# Reading a nanobody interface on a ketosteroid isomerase-like protein

The target is a ketosteroid isomerase-like protein from Alphaproteobacteria. The site of interest includes an acidic loop, a short hydrophobic strand, and another loop carrying basic residues and prolines, with helices at either end.

Target sequence: MESAEKIARDYLAAVEARDLPRAKAFLAEDMVMLFPGGKRPPSLEQLVTNSKGRYQRIGKTIEGVDLCPAGDATIAYCYGTLHGVWPDGEAFDGIRFIDRFEIRDGKIQSQWVWNDSGEHRLARGGRN

The binder is a 119-residue nanobody, starting from this sequence: EVQLVESGGGLVQPGGSLRLSCAASGRTFSTSNMGWFRQAPGQEREFVALIRLKSGRTDYSDSAKGRFTISRDNAKNTVYLQMNSLKPEDTGVYFCAAYNYGVPGEDYWGQGTQVTVSS

Residues are numbered sequentially along each chain, without an antibody numbering scheme. All structures and outcomes here come from comparing computer predictions, and none is measured. Each variant makes one swap in the current lead, meaning the best design so far.

## CDR1, CDR2 and the edge of CDR3

With N33G, the nanobody is predicted to grip the target worse than the starting design. In CDR1, N33 rests against the target's D30 and hydrogen-bonds to the backbone of its M31. Glycine has no side chain to do either job, which may explain the loss, although the variant cannot be placed reliably on the target.

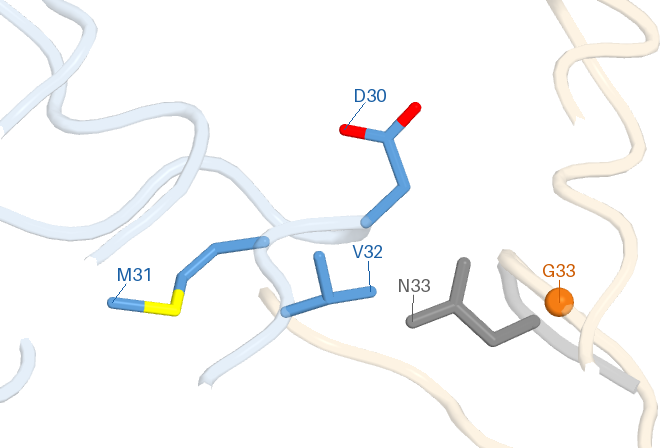
N33G laid onto the earlier pose near target D30, M31 and V32, with the old side chain in gray, the new in orange and target residues in blue. Throughout, dashed lines are the polar contacts of just the one model drawn; the text counts only contacts that most of the models share.

Next is D59P, which is modelled to bind more weakly than the current lead. D59, in CDR2, forms a salt bridge with the target's R40. Proline removes the negative charge and also constrains the backbone. Either could matter, and with no trustworthy pose for the variant, the two cannot be separated.

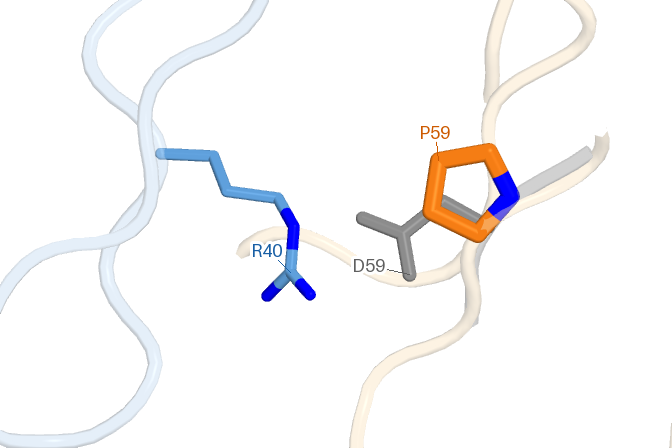
D59P laid onto the earlier pose, with target R40.

As a variant of the current lead, G105E is a weaker predicted binder. G105 sits in CDR3 and only grazes the target's K24. A glutamate near a lysine might seem a natural pairing, but no dependable pose emerges to show one. The contacts leave this result unexplained.

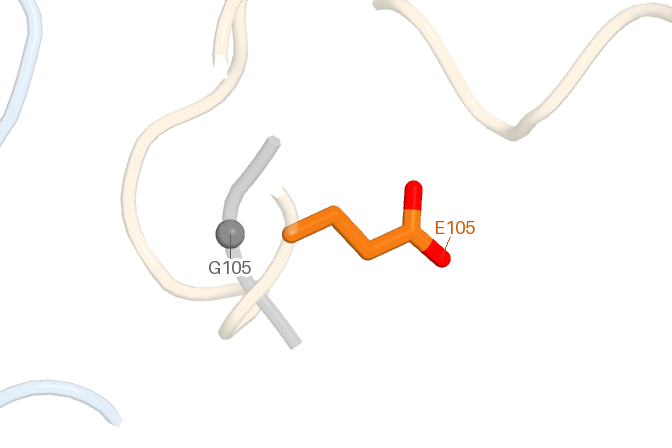
G105E laid onto the earlier pose, with no target residue close enough to be drawn.

After R52Y, affinity is expected to decrease. R52 in CDR2 lies against the target's D30 and V32 and hydrogen-bonds to the backbone of its Q109. Tyrosine keeps some bulk but loses arginine's flexibility and its positive charge beside an acidic residue. That is a plausible cost, though the variant's position on the target is uncertain.

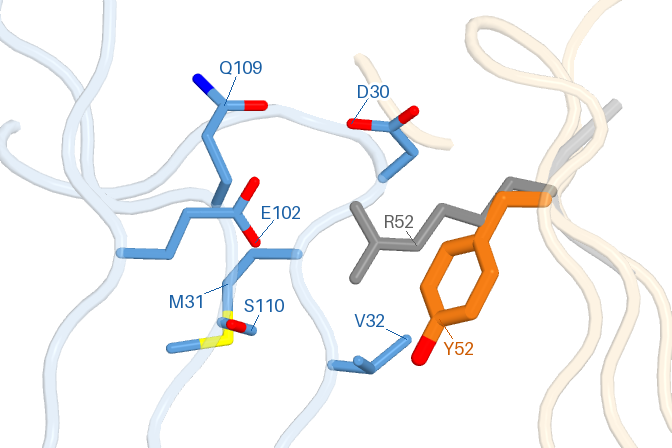
R52Y laid onto the earlier pose, with target D30, M31, V32, E102, Q109 and S110.

With N33Y, the computed grip is worse. A large ring replaces the small amide that reaches the backbone of target M31, and the prediction settles on no clear arrangement. Since both glycine and tyrosine fall short, this position seems to need asparagine's particular size and hydrogen-bonding geometry.

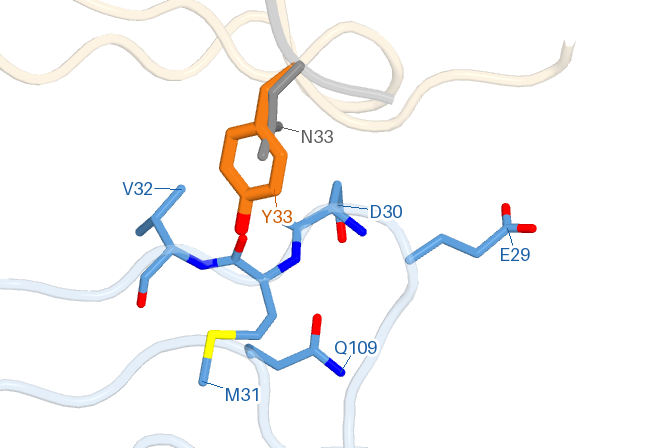
N33Y laid onto the earlier pose, with target E29, D30, M31, V32 and Q109.

R52N gives a nanobody predicted to bind more weakly than the current lead. Asparagine can donate hydrogen bonds, but it is neutral and probably too short to cover the target's D30 and V32 while reaching Q109. Again there is no reliable pose. Taken together, the swaps at position 52 suggest that a long, positively charged side chain suits this spot. The starting design remains the current lead.

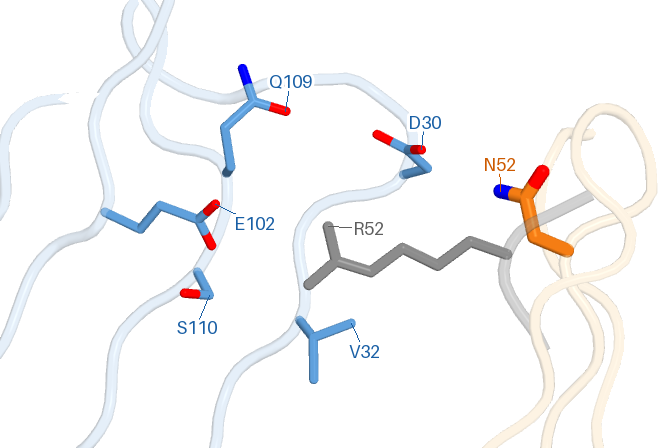
R52N, with target D30, V32, E102, Q109 and S110.

## CDR3 along the target's helix and loops

As a variant of the current lead, V103Y is a far stronger predicted binder. V103 in CDR3 only brushes the target's K24, whereas tyrosine packs against both P21 and K24. A proline ring and the hydrocarbon stretch of a lysine are good partners for an aromatic face, so the extra reach probably helps. Elsewhere, the binder's S32 loses its packing against target E29 and D30. V103Y is carried forward.

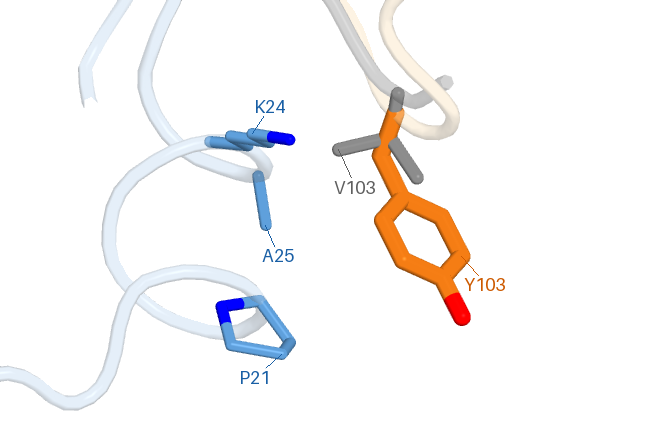
V103Y, with target P21, K24 and A25.

If G102N is added, predicted affinity falls. The binder's G102 makes only glancing contact with target K24 and E29. Asparagine hydrogen-bonds to the backbone of target L27 and lies against L27, A28 and E29. The binder's S32 also regains its packing, and its K54 forms a salt bridge with E29.

However, the neighbours in CDR3 give things up: N100 leaves target E29, Y101 loses its backbone hydrogen bond to that residue, and Y103 comes off target P21. A side chain at 102 appears to unseat the loop around it.

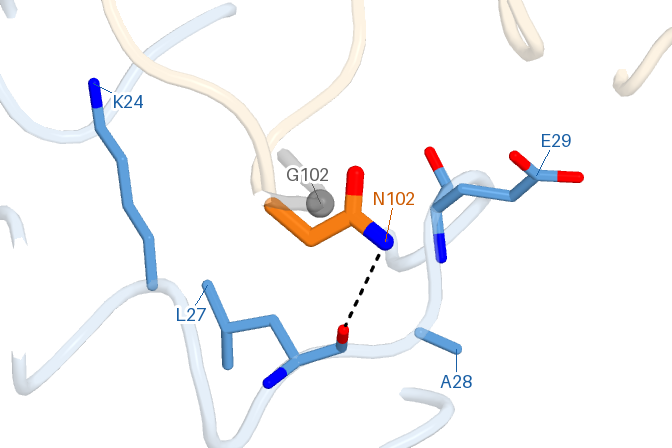
G102N, with target K24, L27, A28 and E29.

With Y99W, the nanobody is predicted to grip the target better. At the base of CDR3, both the old tyrosine and the new tryptophan sit against the target's P42. The partner is unchanged, so the contacts alone do not explain the gain, though the broader indole may cover the proline more fully. The current lead now carries Y99W/V103Y.

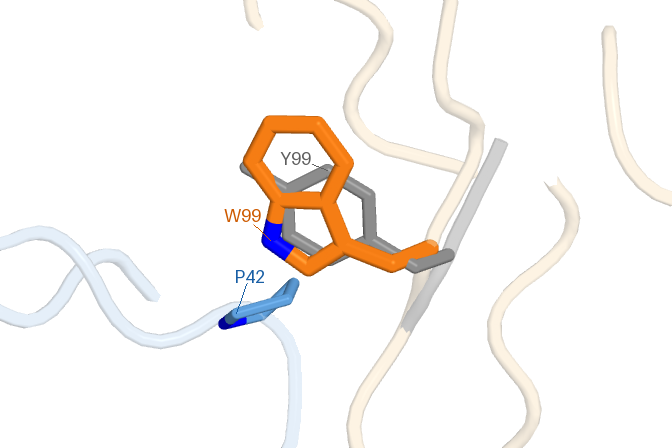
Y99W, with target P42.

## Around the acidic loop and the hydrophobic patch

S32R comes next, and it is modelled to bind more weakly than the current lead. By now S32 in CDR1 has no consistent contact with the target. Arginine might look suited to the nearby acidic loop, yet it only skims target D30. The binder's T31 gains a hydrogen bond to target E29, and nothing in these contacts clearly accounts for the decline.

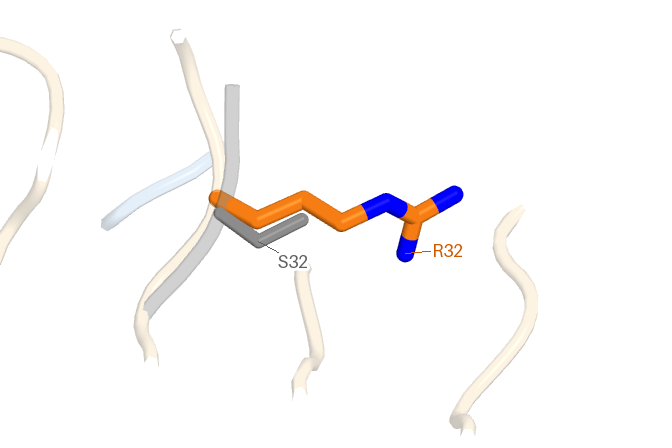
S32R, with no target residue near enough to be drawn.

As a variant of the current lead, Y101I is a stronger predicted binder. In CDR3, Y101 lies among the target's L27, M31, M33, P42 and S43 and hydrogen-bonds to the backbone of P41. Isoleucine gives up L27 and that bond, keeps the other packing and adds L44. The backbone hydrogen bond from position 101 to target E29 survives.

Next door, the binder's G102 gains backbone-to-backbone hydrogen bonds with target A28 and E29, and its T31 also bonds to E29. A reasonable reading is that the compact, nonpolar side chain suits this methionine-rich patch while letting the two backbones meet. The current lead becomes Y99W/Y101I/V103Y.

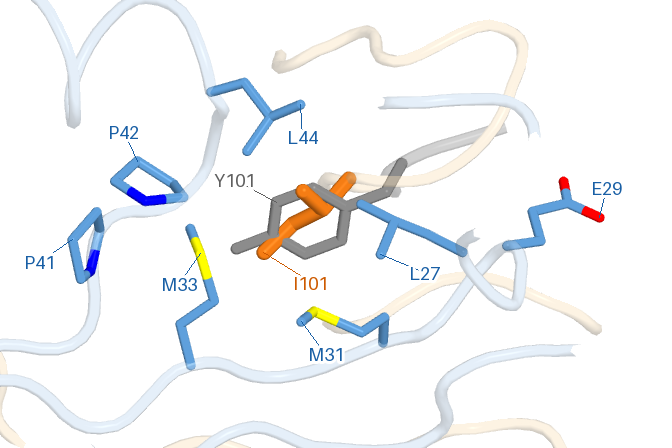
Y101I, with target L27, E29, M31, M33, P41, P42 and L44.

After Y103E, affinity is expected to drop sharply. In the current lead, the binder's Y103 has only light contact with target K24 and E29. Glutamate just grazes E29, while the binder's I101 picks up target L27. Bringing a negative charge toward the acidic loop may be repulsive, and the aromatic surface is gone too. Such faint contacts would not have suggested so large an effect.

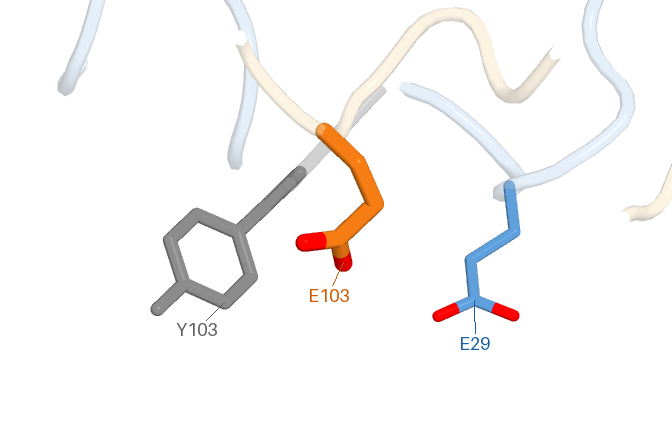
Y103E, with the earlier binder laid onto the new pose and target E29 drawn.

With S32R, now tried alongside I101, the predicted grip is far worse. Where serine only brushes target D30, arginine packs against E29 and D30 and forms a salt bridge with E29. The binder's I101 also adds contact with target L27 and E29.

Meanwhile, the binder loses the hydrogen bonds from T31 to target E29 and from N33 to the backbone of target M31, and its framework residue F37 comes off target P42. The salt bridge seems to come at the expense of the wider fit.

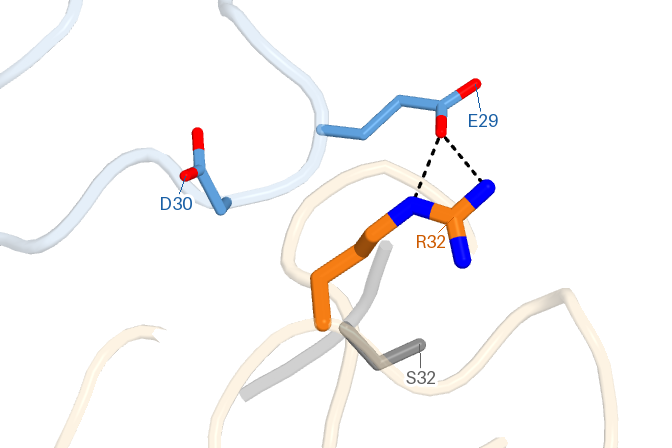
S32R, with target E29 and D30.

G102V yields a nanobody computed to bind more weakly than the current lead. Valine rests on target L27 and E29, but glycine's backbone hydrogen bonds to A28 and E29 disappear. The binder's S32 and I101 gain some packing, while its T31, N33 and F37 lose their respective contacts with target E29, M31 and P42. A branched side chain probably keeps the loop from lying as closely as glycine allows.

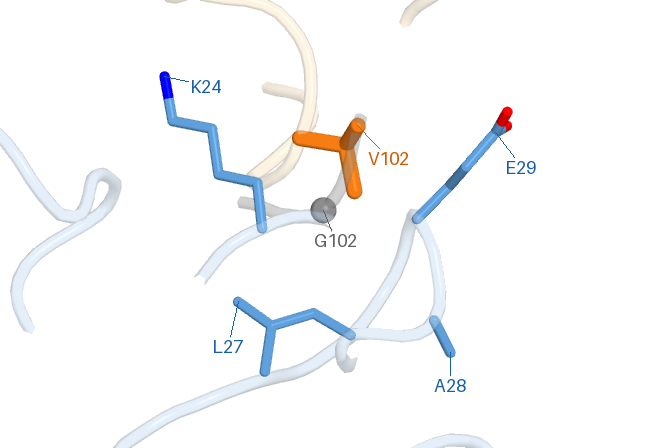
G102V, with target K24, L27, A28 and E29.

## The CDR2 face and the middle of CDR3

As a variant of the current lead, L50I is a far weaker predicted binder. L50 in CDR2 packs against V32 on the target's strand, and isoleucine hardly reaches it. The two are isomers, but isoleucine branches closer to the backbone, so shape is the likely issue. The binder's T31 also loses its bond to target E29. New packing by its S32 and a salt bridge from its K54 to E29 do not make up the difference.

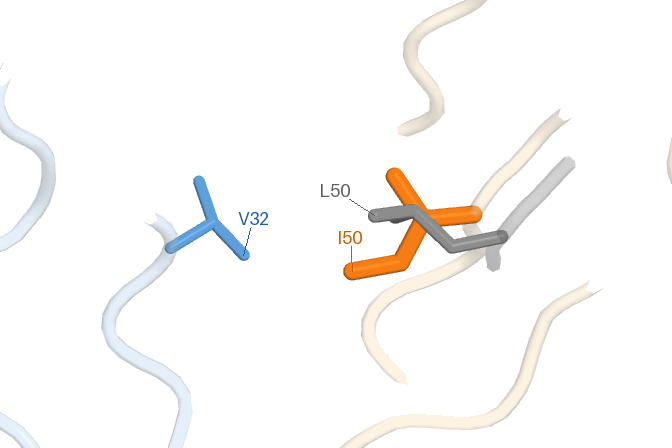
L50I, with target V32.

When the swap is G102A, predicted affinity falls steeply. Alanine only skims target K24 and E29, and the backbone hydrogen bonds to A28 and E29 are lost. The binder's S32 gains packing on target D30, but its T31, N33 and F37 lose the same contacts as with valine. Even a methyl group is costly here, which suggests that the loop needs a backbone shape or a close approach that glycine makes possible.

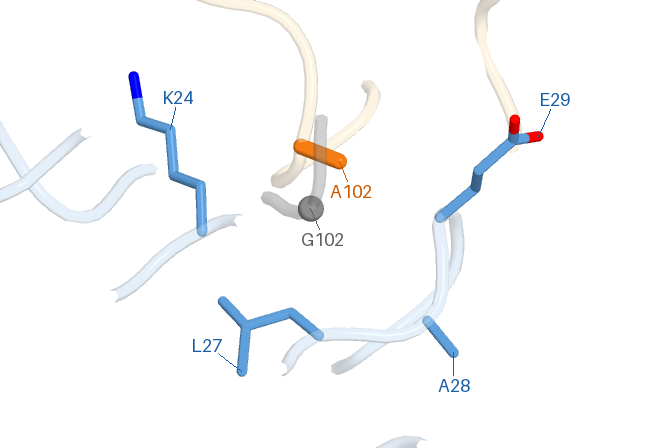
G102A, with target K24, L27, A28 and E29.

With D59Y, the modelled grip is far worse. Tyrosine cannot replace the salt bridge from the binder's D59 to target R40, and the variant has no dependable pose. Proline and tyrosine are very different residues that both remove the negative charge, making that loss the simplest shared explanation.

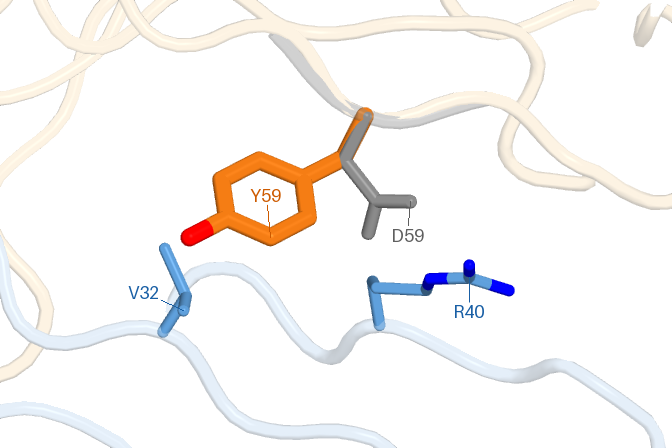
D59Y laid onto the earlier pose, with target V32 and R40.

Y103L produces a nanobody predicted to bind more weakly than the current lead. Leucine packs against target E29, where tyrosine only grazes K24 and E29. Yet the binder's T31 and N100 lose their contacts with E29, and its F37 leaves target P42. Valine, glutamate and leucine all trail tyrosine at 103, so the ring may help position CDR3 in a way its direct contacts do not reveal.

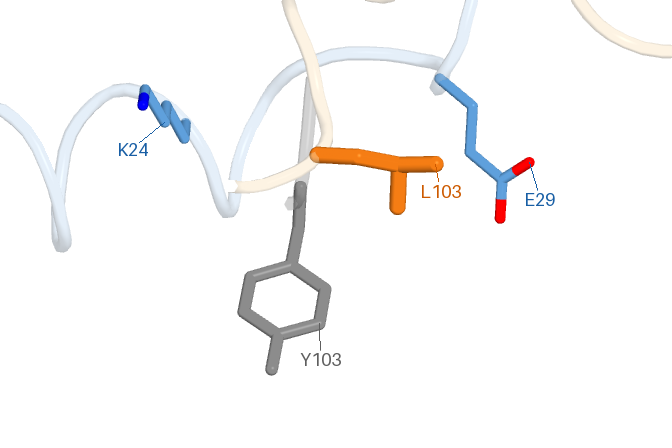
Y103L, with target K24 and E29.

## The interface as a whole

The best design overall is Y99W/Y101I/V103Y, with all its swaps in CDR3. It is predicted to bind far better than the starting nanobody, and its interface is modelled with confidence.

Final sequence: EVQLVESGGGLVQPGGSLRLSCAASGRTFSTSNMGWFRQAPGQEREFVALIRLKSGRTDYSDSAKGRFTISRDNAKNTVYLQMNSLKPEDTGVYFCAAWNIGYPGEDYWGQGTQVTVSS

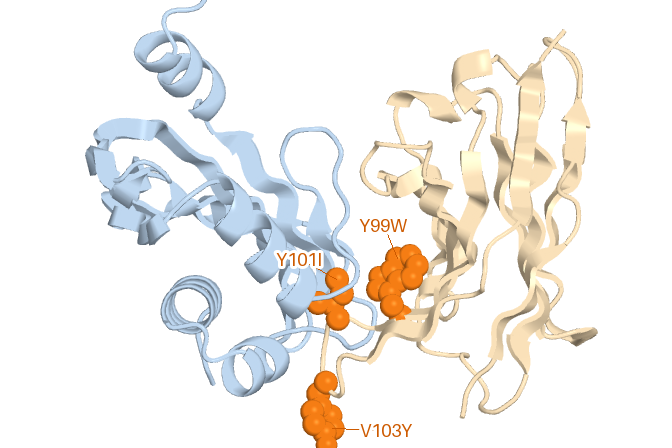
The whole final complex, with the target in pale blue, the binder in pale orange and the side chains that differ from the start as orange spheres.

The predictions favor a CDR3 that combines nonpolar packing with backbone pairing. That means tryptophan at 99 against the target's P42, a compact isoleucine at 101 against its M31, M33 and P42 through L44, and glycine at 102 to meet the backbone of its A28 and E29. Tyrosine is the best of the residues tried at 103, although its final contacts are light.

Outside CDR3, they favor keeping the small amide of N33 by the target's D30 and M31 backbone, and leucine at 50 against its V32. They also favor matched charges, with the binder's R52 paired to target D30 and its D59 to target R40. Framework residues F37 and W109 contact target P42, while E44, F47 and Y60 meet the target's K39 or R40, but no swap tests their importance.

The predictions argue against adding a side chain at 102, an acid at 103 or 105, arginine at 32 or isoleucine at 50, and against removing the charge at 52 or 59. On this target, they tend to favor preserving backbone hydrogen bonds and close packing over adding a contact that disturbs them.